Designing a minibinder against a bacterial glutaredoxin

The target is a glutaredoxin from Alphaproteobacteria, a member of a family of small thiol redox proteins. Its binding site combines loops and the face of a helix around a pair of cysteines, with both aromatic and charged side chains. The binder is a helical protein of 94 residues.

Target sequence: MAKIEMYYSEWCGFCHRARALLEAKGAQWTGHDVDTVAAARQEMIGRGGGRTVPQIFVDGAPIGGCAELFALEAEGRLDAMLGLAPGDAPDDAPDGAEGSGSTDDAGGSTEDAGG

Starting binder: GVSLSDFTRRMKKKLKEAGEDEFTIYSVEQAVKKWKKINGDDVLKSLEEMFKSLAIQAKLNPEDREMLRVFMEVLREYMEENPDFEFDFDKYLN

All structures and binding outcomes here are predicted from modeled interfaces, not measured. Each design adds substitutions to the incumbent, the best binder so far, and is compared with it. Because substitutions come in groups, any explanation is an inference.

We begin with Ser27Val + Trp35Asn + Ile56Glu. The binder's Ser27 packs against the target's Trp11 and hydrogen-bonds to its backbone, while Trp35 rests on target Asp35 and Ile56 grazes target Arg41. Predicted binding is greatly weakened relative to the starting binder, which remains the incumbent. No reliable bound structure emerges. Valine lacks serine's hydroxyl and asparagine is much smaller than tryptophan, so losing the hydrogen bond or the packing could be responsible.

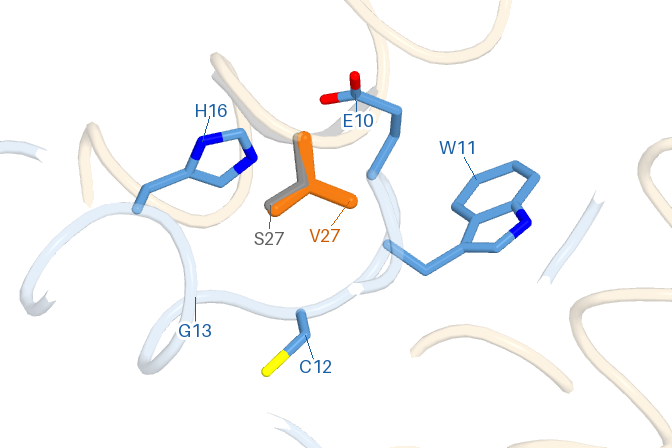
Ser27Val overlaid on the earlier pose near target Trp11 and His16, with the old side chain gray, the new one orange and target residues blue. Dashes in these pictures mark polar contacts in a single prediction; a bond that most other predictions lack is treated as absent in the text.

Next is Ala31Thr + Leu54Tyr, replacing two residues that pack on target Trp11. This pair likely makes a much looser binder and is dropped. The model cannot place it with confidence. Both replacements bring extra volume and a hydroxyl, which a snug, nonpolar space around the tryptophan may not accommodate.

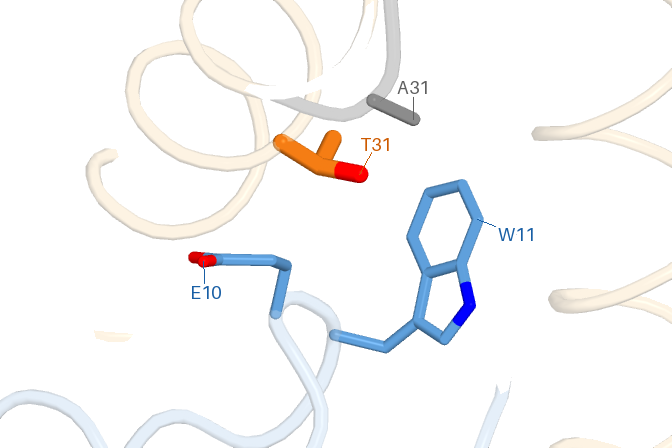
Ala31Thr beside target Glu10 and Trp11.

In Ser53Ala + Asp64Gln + Arg65Gly, the original Ser53 hydrogen-bonds to target Trp11 and packs on target Asp35. The binder's Asp64 only brushes that tryptophan, and Arg65 has no lasting contact. The combination is predicted to strengthen binding and becomes the incumbent. Ala53 keeps the packing but gives up the hydrogen bond. The binder's Met50 backbone now bonds to target Trp11, and Gln64 bonds to that residue's backbone. Glutamine is longer than aspartate and can donate hydrogen bonds, which plausibly explains its new contact.

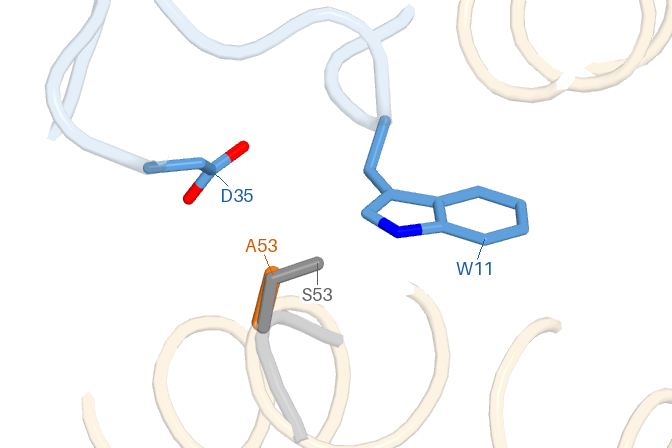
Ser53Ala near target Trp11 and Asp35, with the old binder overlaid on the new pose.

The next design is Lys37Val + Leu60Ser + Glu63Lys. The binder's Lys37 has no regular partner, Leu60 packs on target Arg41, and Glu63 lies against target Phe14. The modeled hold on the target is looser, so the incumbent stays. Ser60 merely skims target Arg51 and Thr52, and neither Val37 nor Lys63 makes steady contact. Lost packing is a likely cause, and a new positive charge may also be unwelcome near the target's arginines.

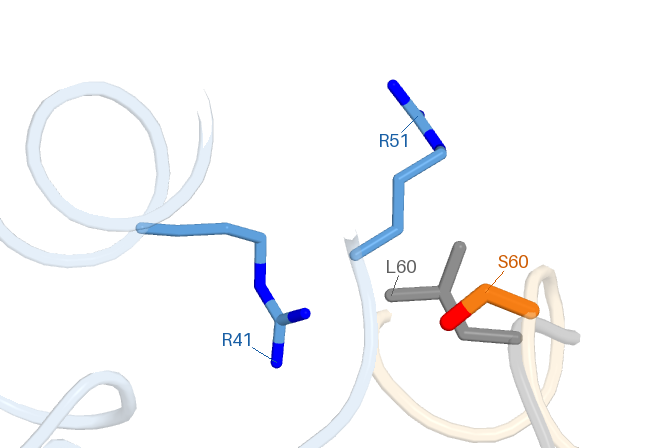
Leu60Ser beside target Arg41 and Arg51.

Ser46Thr + Leu60Tyr again replaces the leucine on target Arg41, along with a serine that has no stable contact. The predicted binding improves, and both substitutions carry forward. Tyr60 packs on target Arg41 and Arg51, and the binder's Asn61 settles against target Thr52. An aromatic ring offers arginine a broad surface and can interact favorably with its charge. Since Thr46 still has no partner, tyrosine is the likelier contributor, though it is not tested alone.

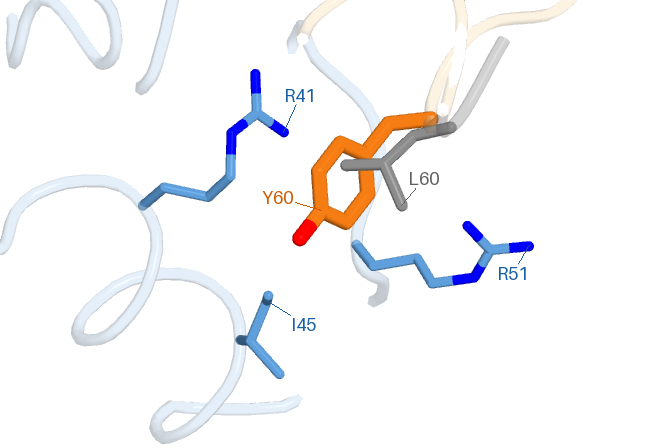
Leu60Tyr among target Arg41, Ile45 and Arg51.

Ile38Phe + Ala53Met changes residues that pack on target Thr36 and Asp35, respectively. Together they likely loosen binding a great deal, and neither is kept. Each new side chain retains its partner, but the hydrogen bond from the binder's Met50 backbone to target Trp11 disappears. The added bulk may nudge the binder's third helix out of position.

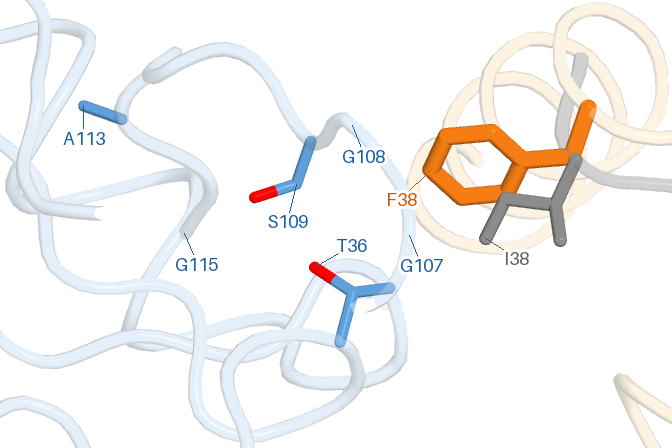
Ile38Phe near target Thr36 and part of the target's C-terminal tail.

Tyr26Glu + Gln64Arg replaces the ring lying on target His16 and the amide bonded to the backbone of target Trp11. The calculation predicts far weaker binding, leaving the incumbent in place. The complex is too uncertain for its contacts to be read. Glutamate cannot supply an aromatic face, and arginine may be too long for glutamine's niche.

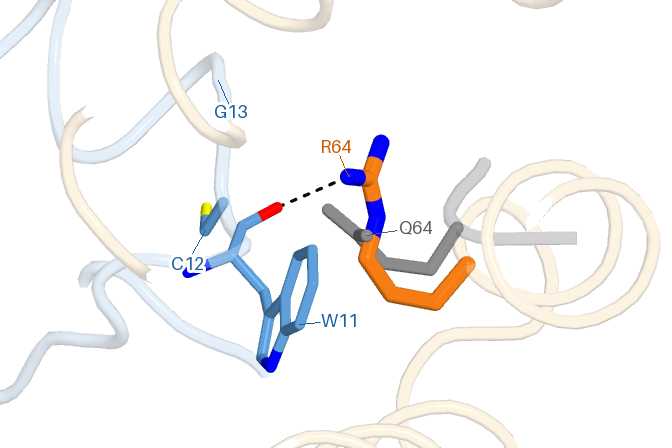
Gln64Arg beside target Trp11, Cys12 and Gly13.

Now consider Gln30Lys + Ala31Pro + Ala53Thr. The binder's Gln30 packs on target Glu10 and His16, Ala31 on target Glu10 and Trp11, and Ala53 on target Asp35. The expected hold is much looser, and the design is set aside without a convincing pose. Proline is a natural suspect, because it cannot donate the backbone hydrogen bond needed in the middle of a helix.

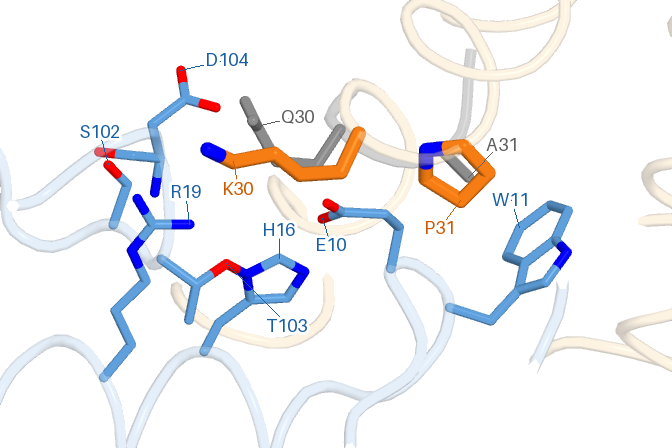
Gln30Lys and Ala31Pro overlaid on the earlier pose near target Glu10, Trp11, His16 and Arg19.

Ser27Leu + Ala53Ile replaces the serine that packs and hydrogen-bonds at target Trp11 and the alanine against target Asp35. Binding is predicted to weaken sharply, and the incumbent stands. No dependable complex is found. Both positions may lie too close to the target for branched side chains, which would fit the earlier results with Val27 and Thr53.

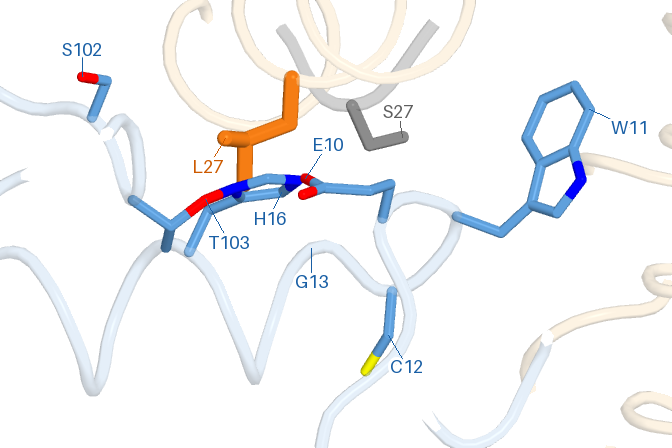
Ser27Leu overlaid on the earlier pose near target Trp11, Gly13 and His16.

In Gln30Lys + Asn61Gln + Val70Ile, the outgoing Gln30 touches target Glu10 and His16. The binder's Asn61 packs on target Thr52 and bonds to the backbone of target Val53, while Val70 has no consistent contact. This set likely makes a tighter binder and becomes the incumbent. Gln61 preserves its predecessor's contacts and also packs on target Val53, perhaps thanks to its extra length. Ile70 gains no partner. Lys30 keeps the old packing despite a like charge nearby on target Arg19, so lysine alone probably does not explain the earlier result with Pro31.

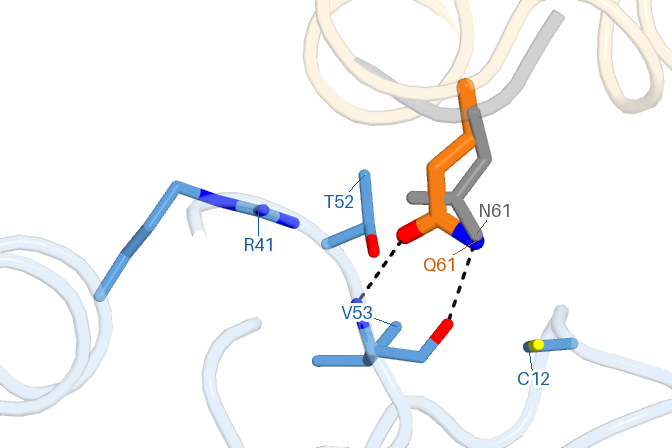
Asn61Gln among target Cys12, Arg41, Thr52 and Val53.

Ala31Val + Met67Gln alters two residues resting on target Trp11. Stronger binding is predicted, and the pair carries forward. Val31 packs on target Glu10 and Trp11, and Gln67 hydrogen-bonds to the tryptophan's backbone. Elsewhere, the binder's Met11 takes up packing on that tryptophan as Met50 relinquishes it, Lys34 bonds to target Tyr8, and Gln64 packs on target Cys12. The binder appears to reseat itself, with nonpolar groups at the ring and amides at the backbone. Valine is about the size of threonine, suggesting that bulk at position 31 does not explain the result with Ala31Thr + Leu54Tyr.

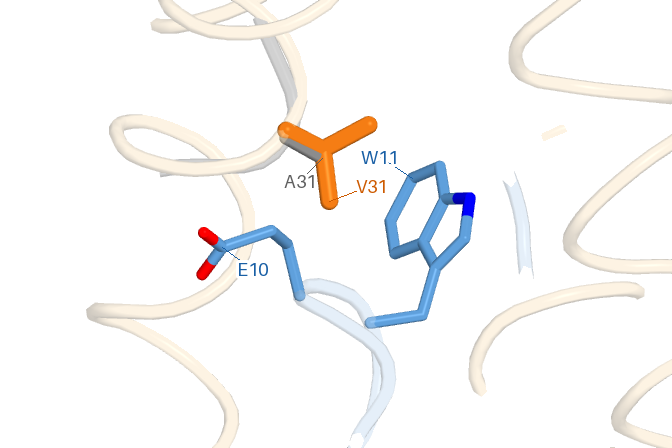
Ala31Val near target Glu10 and Trp11, with the old binder overlaid on the new pose.

Next comes Phe23Tyr + Ile38Gly + Leu54Phe. The binder's Phe23 covers target Gly13, His16 and Arg17, Ile38 lightly touches target Thr36, and Leu54 packs on target Trp11. The modeled grip is far looser, so the incumbent is retained. Both new rings keep their partners, while Gly38 loses contact. The binder's Met50 displaces Met11 on the tryptophan, Lys30 leaves target Glu10, and Lys34 loses its bond to target Tyr8. Phe54 may disturb the fit around the tryptophan, although glycine could also destabilize the second helix.

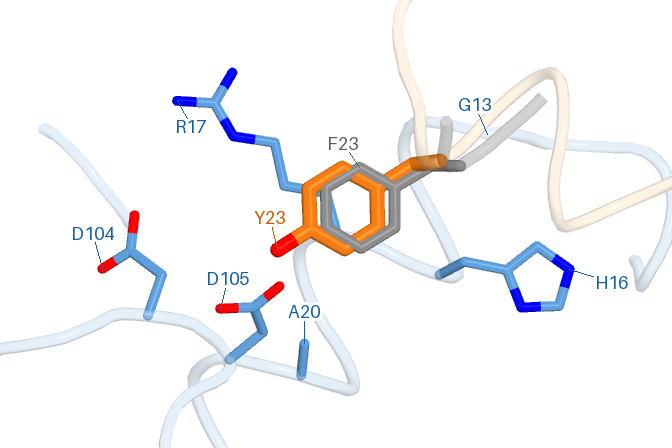
Phe23Tyr beside target Gly13, His16, Arg17 and Ala20.

Trp35Phe + Ala53Thr + Leu54Tyr involves the binder's tryptophan on target Asp35 and Thr36, its alanine on target Asp35, and its leucine on target Trp11. Predicted binding falls steeply, and nothing is kept. The binder has no credible placement. Thr53 and Tyr54 have each appeared in another design with this outcome, which points to crowding, but the smaller ring at position 35 may contribute too.

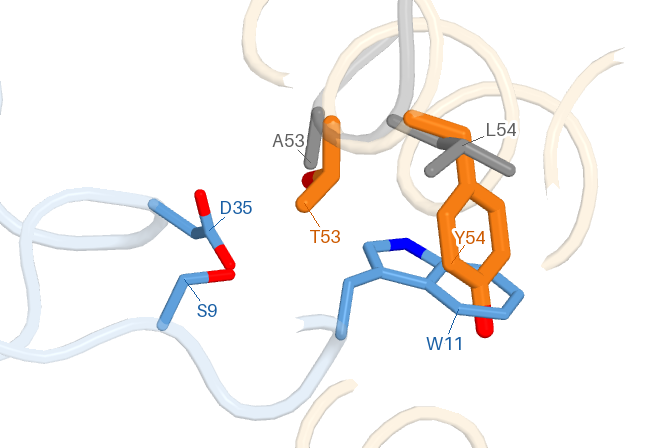
Ala53Thr and Leu54Tyr overlaid on the earlier pose near target Ser9, Trp11 and Asp35.

With Lys30Asn + Ala53His + Ile56Glu, the outgoing lysine packs on target Glu10 and His16 near Arg19, the alanine meets target Asp35, and the isoleucine grazes target Arg41. The result is likely a much looser binder, and the incumbent holds. Asn30 keeps the packing without the charge repulsion, His53 adds a hydrogen bond to the backbone of target Asp35, and Glu56 has no steady partner. These contacts do not explain so large a drop, though position 53 has again grown.

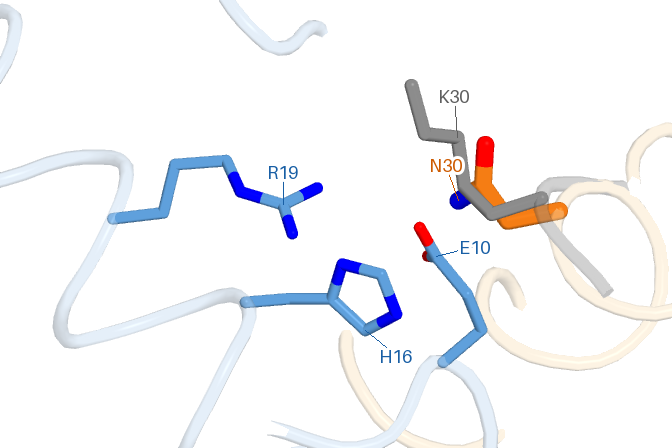
Lys30Asn beside target Glu10, His16 and Arg19.

Lys30Gly + Met50Lys replaces that same lysine and the methionine whose backbone bonds to target Trp11. The pair is predicted to weaken binding greatly and is discarded. No trustworthy pose results. Glycine removes a packing side chain and favors helices poorly, while lysine at position 50 may bury a charge beside the target's tryptophan.

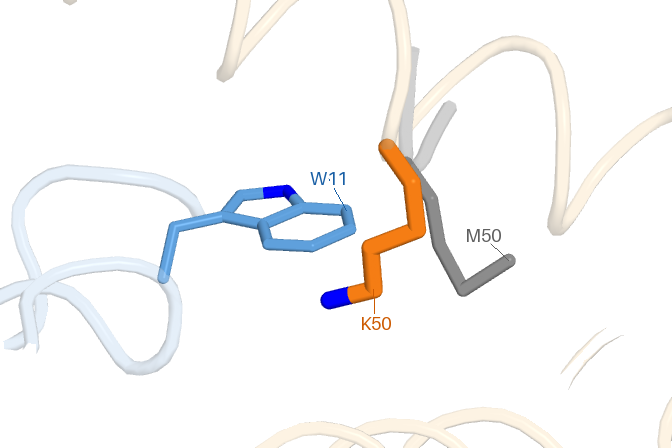
Met50Lys overlaid on the earlier pose beside target Trp11.

Trp35Tyr + Ala53Ser + Gln64Asp restores two starting residues and changes a ring. In the incumbent, Trp35 packs on target Asp35 and Thr36, Ala53 on target Asp35, and Gln64 on target Cys12 while bonding to the backbone of target Trp11. The computed hold is looser, and the incumbent remains. Tyr35 and Asp64 hardly reach their partners. Ser53 recovers its hydrogen bond to the tryptophan, but the binder's Met50 trades its own bond for packing, Met11 loses contact, and Lys34 releases target Tyr8. Serine may compete with the Met50 backbone for the same partner.

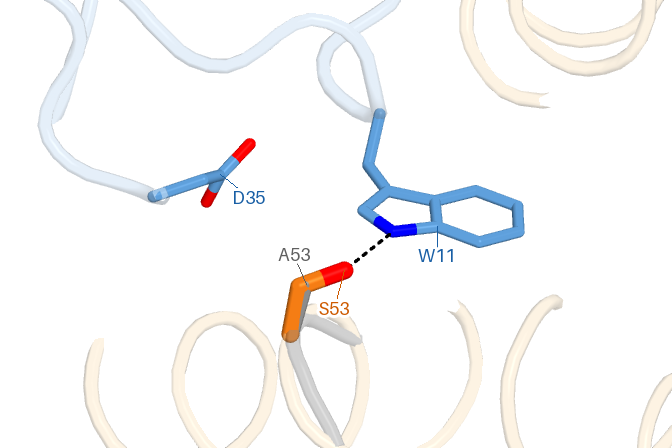
Ala53Ser near target Trp11 and Asp35, with the old binder overlaid on the new pose.

The best design overall is the incumbent established by Ala31Val + Met67Gln. It also carries Gln30Lys + Ser46Thr + Ser53Ala + Leu60Tyr + Asn61Gln + Asp64Gln + Arg65Gly + Val70Ile. It has a confidently modeled interface and is predicted to bind far better than the starting binder.

Final binder: GVSLSDFTRRMKKKLKEAGEDEFTIYSVEKVVKKWKKINGDDVLKTLEEMFKALAIQAKYQPEQGEQLRIFMEVLREYMEENPDFEFDFDKYLN

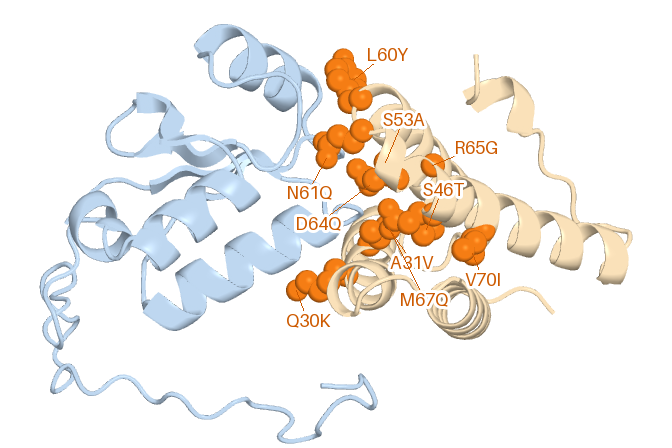
The final complex, with the target pale blue, the binder pale orange and side chains that differ from the start as orange spheres.

The predictions favor a binder built around the target's Trp11. Binder Met11, Ser27, Val31, Leu54 and Phe71 pack around it, while Gln64, Gln67 and the Met50 backbone supply hydrogen bonds. Farther out, the favored design lays Phe23 and Tyr26 on the target helix bearing His16, Trp35 on target Asp35 and Thr36, and Tyr60 against target Arg41 and Arg51. Long polar side chains complete the rim: binder Lys34 forms a salt bridge with target Asp33, Gln57 bonds to target Arg41, and Gln61 reaches the backbone of target Val53.

Although no substitution is tested alone, the predictions favor keeping serine at binder position 27, alanine at 53 and leucine at 54. They argue against enlarging those residues, shrinking the side chains at 35 or 60, placing charges at 50 or 64, and putting proline or glycine into the second helix where it faces the target.